# Worked Example: Redesigning a Minibinder Interface on LolA

The target is the cell envelope biogenesis protein LolA from Campylobacterota; the sequence shown may be one domain of it.

Target sequence: MRYLLILLFNIVLFAHSYNFDENKFVFAIGNTFHKVGNISFTKDKATITYSSPRYKQIIKNENNISIEGKSGKKYHLKGEALSHTKQFIDIMIKLGQFNEIKNNRDFDVKKENDKYILSFKNELRQMFLKAEVKVKNSKVTSFKLFMKNNDTLEIVKR

Starting binder, a minibinder of 64 residues: EEEEDDAIMDFVVKVVNKSPSNPQAFLVFFFLLFFGPDSDGNGFLTKEQLKKLMRAFLEAVKKQ

Every structure and every effect described here was computed, with the effects read from how a prediction model judged each interface; nothing was measured.

## Aspartate 5 to alanine, with phenylalanine 31 to tryptophan

The starting design was the first reference. Its Asp5, in helix 1, formed a salt bridge with the target's Arg54. Its Phe31, in helix 2, packed against the target's Lys24, Val26 and Phe33. The first variant changed both.

The pair of mutations likely left complex formation unaffected, so the reference stayed as it was. Ala5 had no steady contact with the target, but the binder's Glu2 now formed a salt bridge with Arg54, which may have made up for the lost charge. Trp31 kept Lys24 and Val26 and let go of Phe33.

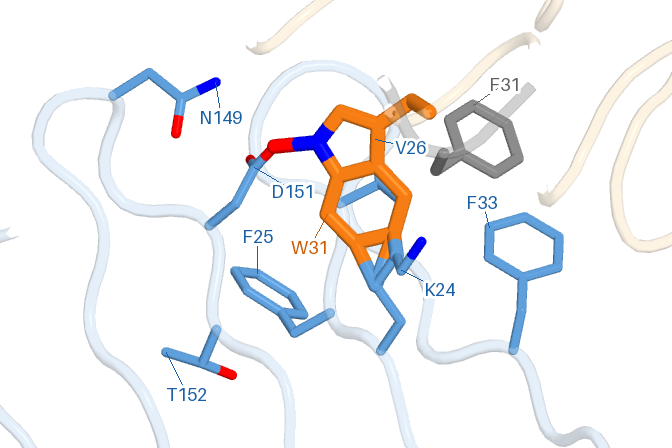
Close-up of phenylalanine 31 to tryptophan, with the old side chain in gray, the new one in orange, and the target's residues, among them Lys24, Val26 and Phe33, in blue. Only one of the repeated predictions is pictured each time, with dashes for its possible hydrogen bonds; the description keeps to bonds found in a majority of the models.

## Glutamate 2 to aspartate, with phenylalanine 31 to serine

Glu2, near the start of helix 1, lay against the target's Ser71. Phe31 was again the aromatic residue over Lys24, Val26 and Phe33. Here it became a small polar one.

The thing to know about this pair is that it was predicted to strengthen the interaction with the target, and the variant became the new reference. Ser31 formed a hydrogen bond to the target's Lys24 and still packed on Val26, while Asp2 made only slight contact with Lys70. A small hydroxyl side chain probably suits the polar end of Lys24 better than an aromatic ring does, though the two mutations were not separated.

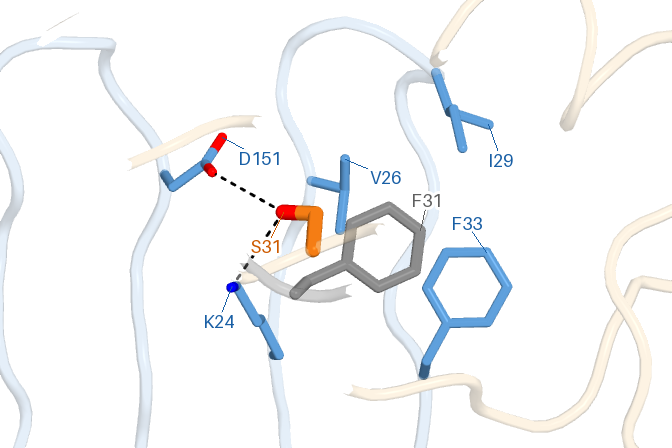
Close-up of phenylalanine 31 to serine, with the target's Lys24, Val26 and Phe33.

## Phenylalanine 30 to leucine, with phenylalanine 44 to aspartate

Phe30, in helix 2, packed on the target's Thr85 and Phe88. Phe44, in the loop before helix 3, packed on the target's Arg54.

After these mutations, the binder was predicted to hold on to the target more tightly than the reference did, and both were carried forward. Leu30 kept Phe88 but not Thr85. Asp44 formed a salt bridge with Arg54 and packed on Pro53. Placing a negative charge beside an arginine is the likelier source of the gain, but no variant tested it alone.

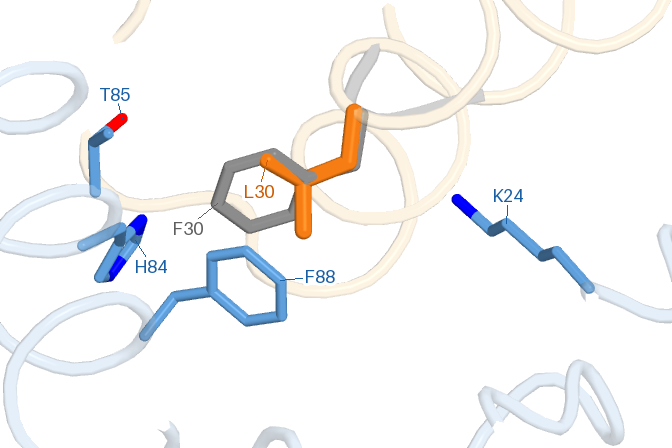
Close-up of phenylalanine 30 to leucine, with the target's Thr85 and Phe88.

## Aspartate 5 to phenylalanine, with phenylalanine 29 to methionine

In the new reference, Asp5 formed its salt bridge with the target's Lys56 instead of Arg54. Phe29, in helix 2, packed on the target's Leu77.

These mutations likely disfavored complex formation, and the reference was kept. Phe5 packed on the target's Arg54, Lys56 and Gly69, and Met29 moved its contact to Ala81. A ring can lie against basic side chains but cannot neutralize them, which may account for part of the loss.

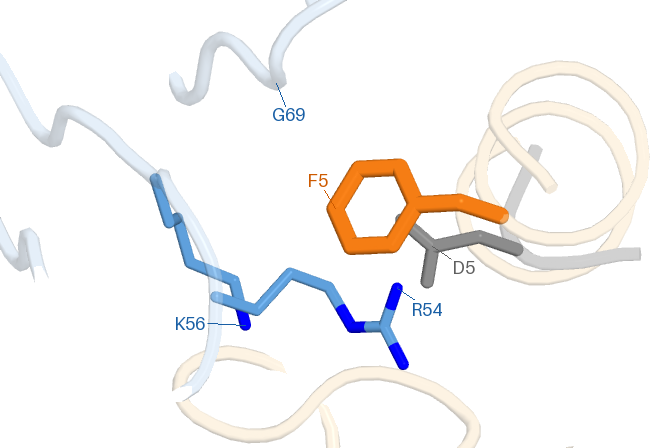
Close-up of aspartate 5 to phenylalanine, with the target's Arg54, Lys56 and Gly69.

## Aspartate 10 to glutamate, with leucine 45 to methionine

Asp10, in helix 1, formed a salt bridge with the target's Lys73 and packed on Tyr75. Leu45, in the loop before helix 3, packed on the target's Phe33.

The thing to know about this conservative pair is that it was predicted to leave the interaction with the target alone; the reference did not change. Glu10 kept both of the aspartate's contacts, and Met45 added Ile29 to Phe33. Each position had kept its chemical character, acidic at 10 and hydrophobic at 45, which fits the level result.

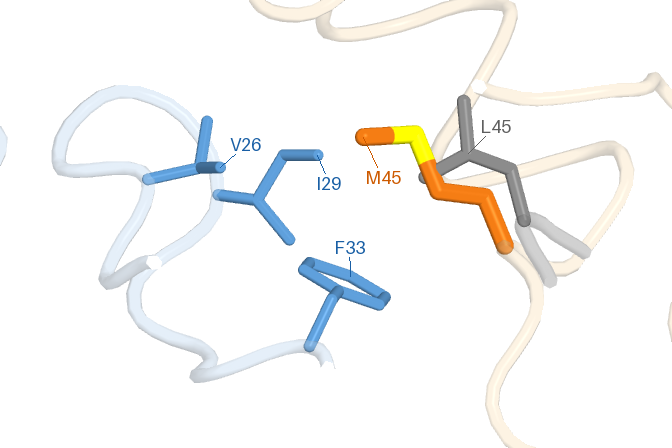
Close-up of leucine 45 to methionine, with the target's Ile29 and Phe33.

## Serine 31 to tryptophan, with glycine 36 to lysine

Ser31 held its hydrogen bond to the target's Lys24 and its packing on Val26. Gly36, in the loop after helix 2, came only marginally near the target's Arg54.

After these mutations, the binder was predicted to hold on to the target far more loosely than the reference did, and neither was kept. Trp31 packed on Lys24, Val26 and Phe33 but lost the hydrogen bond. Lys36 packed on Arg54, where two positive charges would be expected to repel each other. How much each mutation cost is unknown.

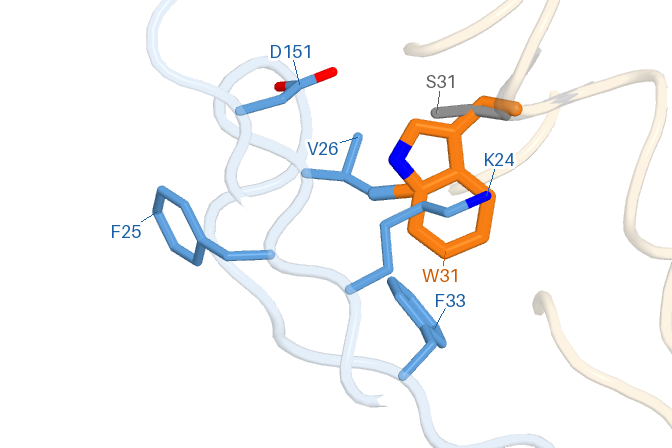
Close-up of serine 31 to tryptophan, with the target's Lys24, Val26 and Phe33.

## Aspartate 10 to tryptophan, with asparagine 17 to histidine

Asp10 still paired with the target's Lys73 and packed on Tyr75. Asn17, further along helix 1, used its side chain to hydrogen-bond to the target's backbone at His76 and Lys78, and packed on Leu77 and Lys78.

The double mutation likely disfavored complex formation, and by a large margin, so the reference stood. Trp10 had no steady contact with the target, and His17 kept only a faint one with Lys78. The binder's Asp6 took up the salt bridge with Lys73, but nothing replaced Asn17's hydrogen bonds, a plausible reason for the drop.

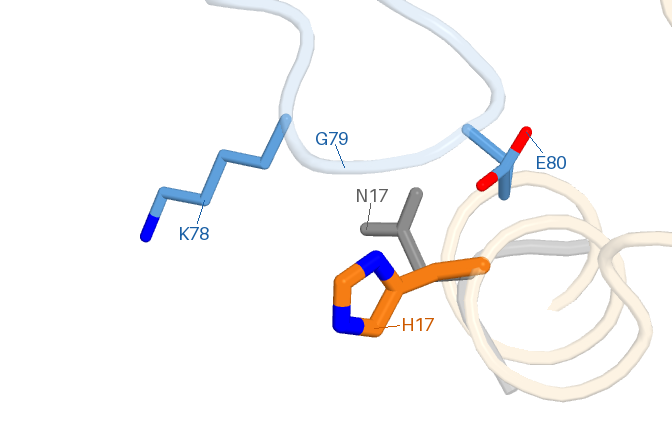
Close-up of asparagine 17 to histidine, with the old binder laid onto the new pose and the target's Lys78, Gly79 and Glu80.

## Valine 28 to methionine, with leucine 33 to arginine

Val28, in helix 2, made slight contact with the target's Asn149. Leu33, in the same helix, packed on the target's Ile67, and its backbone hydrogen-bonded to Lys56.

The thing to know about this pair is that it was predicted to weaken the interaction with the target severely, and the reference was retained. Met28 did little more than valine had. Arg33 kept the old contacts but set its positive charge close to Lys56, and the binder's Asp5 lost its salt bridge with that lysine. Repulsion between like charges is the simplest explanation.

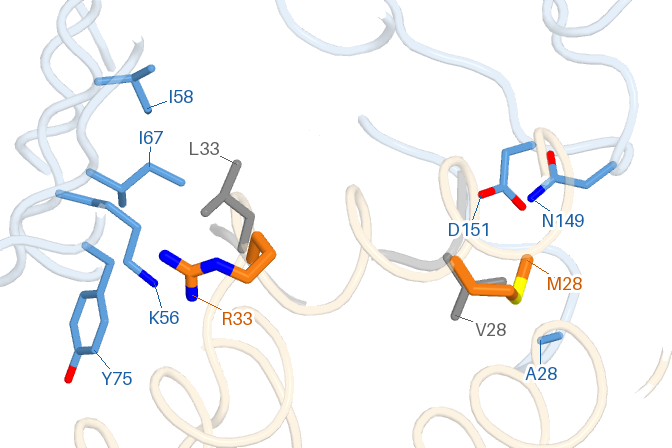
Close-up of valine 28 to methionine and leucine 33 to arginine, with the target's Lys56, Ile67 and Asn149.

## Methionine 9 to phenylalanine, with leucine 33 to proline

Met9, in helix 1, packed on the target's Lys56, Ile67 and Tyr75. Leu33 made the same contacts as before, to Ile67 and Lys56.

After these mutations, the binder was expected to hold on to the target much more loosely than the reference did, and the reference remained. Phe9 packed only on Tyr75, and Pro33 kept just the backbone hydrogen bond to Lys56. Both side chains had given up hydrophobic packing on Ile67, which probably contributed.

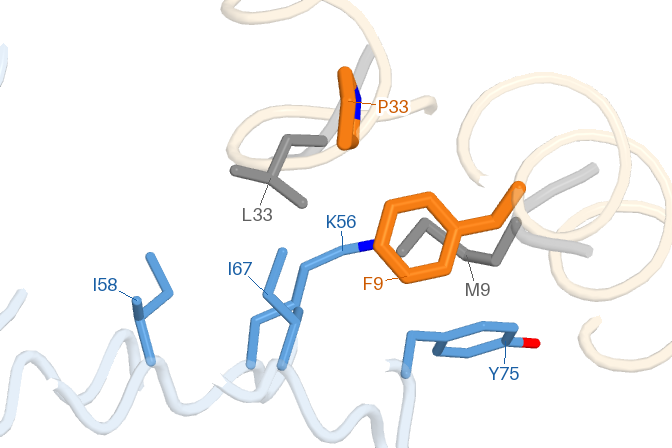
Close-up of methionine 9 to phenylalanine and leucine 33 to proline, with the target's Lys56, Ile67 and Tyr75.

## Aspartate 2 to asparagine, with serine 31 to isoleucine

Asp2 only grazed the target's Lys70 and Ser71. Ser31 again offered its hydrogen bond to Lys24 and its packing on Val26.

This pair likely disfavored complex formation strongly, and it was not adopted. Asn2 packed on Ser71. Ile31 kept Val26 but, being purely hydrocarbon, could not hydrogen-bond to Lys24. That loss may explain part of the result, although asparagine 2 also removed a negative charge near Lys70.

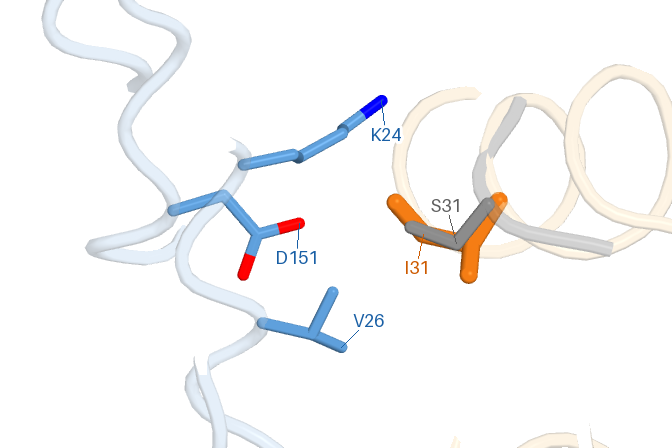
Close-up of serine 31 to isoleucine, with the target's Lys24, Val26 and Asp151.

## Valine 16 to threonine, with leucine 27 to isoleucine

Val16, in helix 1, packed on the target's Ala81. Leu27, in helix 2, packed on the target's Met127, Met147, Lys148 and Asn149.

The thing to know about these mild-looking mutations is that together they were predicted to weaken the interaction with the target greatly, so the reference was unchanged. Thr16 still packed on Ala81, and Ile27 exchanged Lys148 for Asp151 while keeping the rest. The contacts at these two positions do not explain so large a fall.

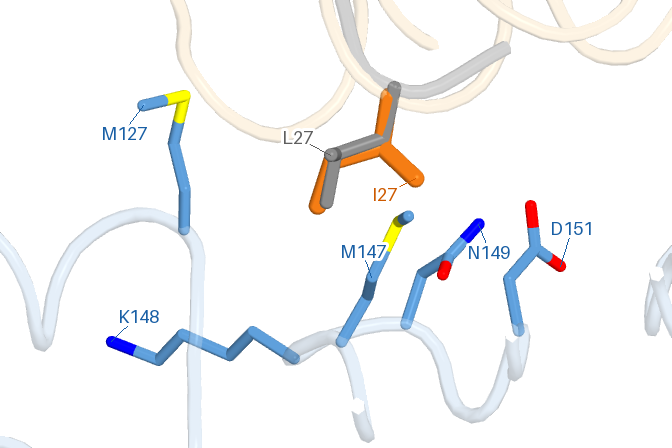
Close-up of leucine 27 to isoleucine, with the target's Met127, Met147, Lys148, Asn149 and Asp151.

## Phenylalanine 26 to tryptophan, with leucine 45 to isoleucine

Phe26, in helix 2, packed on the target's His84, Thr85 and Met127. Leu45 packed on Phe33, as before.

After these mutations, the binder was predicted to hold on to the target more tightly than the reference did, and the variant became the new reference. Trp26 kept all the old contacts, added Phe88 and Phe128, and hydrogen-bonded to Thr85. Ile45 added Ile29. The larger ring system, with its polar N–H group, is the likelier contributor, since methionine 45 had reached Ile29 in an earlier variant without a predicted gain.

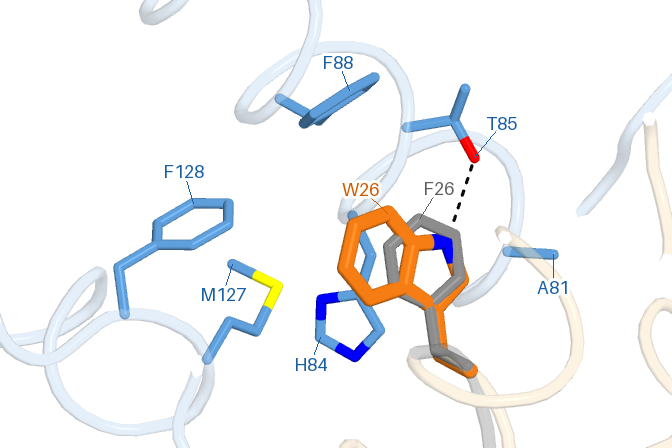
Close-up of phenylalanine 26 to tryptophan, with the target's His84, Thr85, Phe88, Met127 and Phe128.

## Serine 31 to phenylalanine, with phenylalanine 35 to asparagine

In this reference, Ser31 hydrogen-bonded to both Lys24 and Asp151 of the target and packed on Val26. Phe35, in the loop after helix 2, packed on the target's Val26 and Phe33.

The two mutations likely disfavored complex formation, and the reference was kept. Phe31 packed on Lys24, Val26 and Phe33 without either hydrogen bond. Asn35 hydrogen-bonded to the target's Lys35 but left the hydrophobic pair. Polar contacts lost at 31 and hydrophobic ones lost at 35 could both have counted.

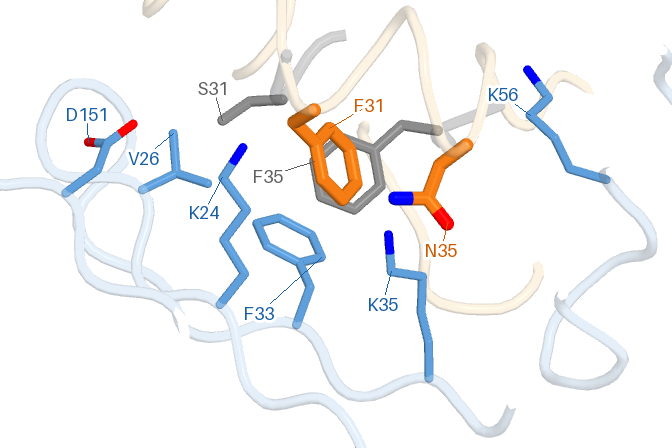
Close-up of serine 31 to phenylalanine and phenylalanine 35 to asparagine, with the target's Lys24, Val26, Phe33, Lys35 and Asp151.

## Valine 16 to glycine, with glutamine 49 to glutamate

Val16 packed on the target's Ala81. Gln49, in helix 3, packed on the target's Ile29 and Phe33.

The thing to know about this pair is that it was predicted to weaken the interaction with the target by a wide margin; the reference stayed. Gly16, with no side chain to offer, hardly met Ala81. Glu49 kept its packing and gained a hydrogen bond to Asn31, so the loss more plausibly began at position 16.

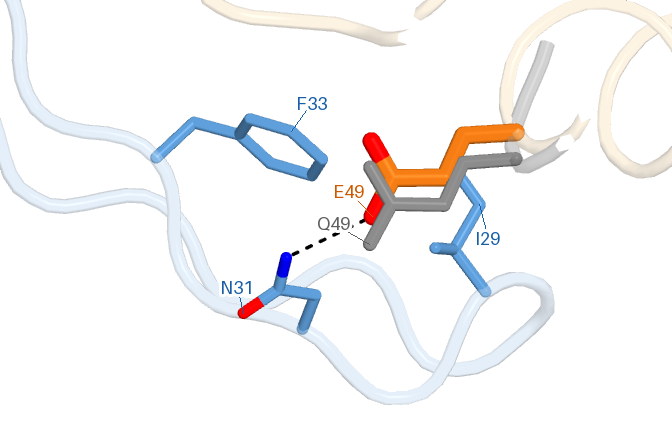
Close-up of glutamine 49 to glutamate, with the target's Ile29, Asn31 and Phe33.

## Serine 31 to phenylalanine, with glutamine 49 to glutamate

Ser31 held its hydrogen bonds to Lys24 and Asp151, and Gln49 its packing on Ile29 and Phe33.

After these mutations, the binder was predicted to hold on to the target far more loosely than the reference did, and neither was carried forward. Phe31 again packed on Lys24, Val26 and Phe33 with no hydrogen bond, and Glu49 again reached Asn31. The lost polar contacts at 31 are the likelier cause.

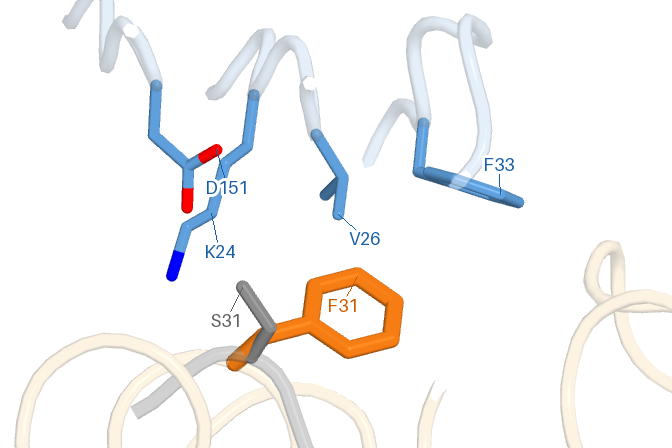
Close-up of serine 31 to phenylalanine, with the target's Lys24, Val26, Phe33 and Asp151.

## Glutamate 1 to aspartate, with glutamine 49 to glutamate

Glu1, at the binder's free end, had no steady contact with the target. Gln49 packed on Ile29 and Phe33.

This pair likely left complex formation unaffected, and the reference stood. Asp1 also lacked steady contact, and Glu49 made the same hydrogen bond to Asn31 as before. That bond apparently added little, and the level result suggests that glutamate 49 was not the main problem in the two preceding variants.

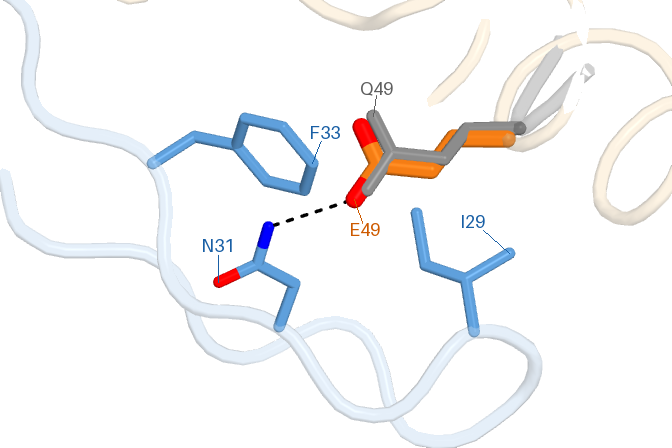
Close-up of glutamine 49 to glutamate, with the target's Ile29, Asn31 and Phe33.

## The final design

The best design was the reference set by tryptophan 26 and isoleucine 45, which also carried aspartate 2, leucine 30, serine 31 and aspartate 44. It was predicted to be far better than the starting design.

Final binder: EDEEDDAIMDFVVKVVNKSPSNPQAWLVFLSLLFFGPDSDGNGDITKEQLKKLMRAFLEAVKKQ

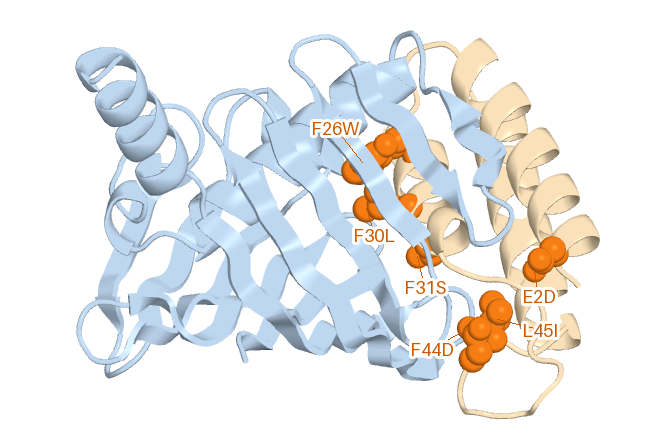
The whole final complex, with the target in pale blue, the binder in pale orange, and the side chains that differ from the start as orange spheres.

## What this target wants from a binder

The predictions favor a hydrophobic center in helix 2. A large aromatic at 26 suits the target's His84, Thr85, Phe88, Met127 and Phe128, and leucine serves at 27, 30 and 33. Position 45 accepts leucine, methionine or isoleucine against Phe33.

Position 31 is the exception. Serine, beside Lys24 and Asp151, outranked tryptophan, isoleucine and phenylalanine, though each was tried with a second mutation.

Around the target's Arg54, Lys56 and Lys73, the predictions favor acidic side chains at 5, 10 and 44. The charge at 5 may be replaceable, since alanine there was tolerated when Glu2 took over its salt bridge. Added positive charge at 33 or 36 is best avoided.

In helix 1, the predictions favor keeping methionine 9, valine 16 and asparagine 17, although every change there came with another. Position 49 tolerates glutamine or glutamate.

The broader lesson is to match each side chain to its neighbors. More contact did not always mean a better prediction: the bulky residues at 31 touched more of the target than serine did, and still fared worse.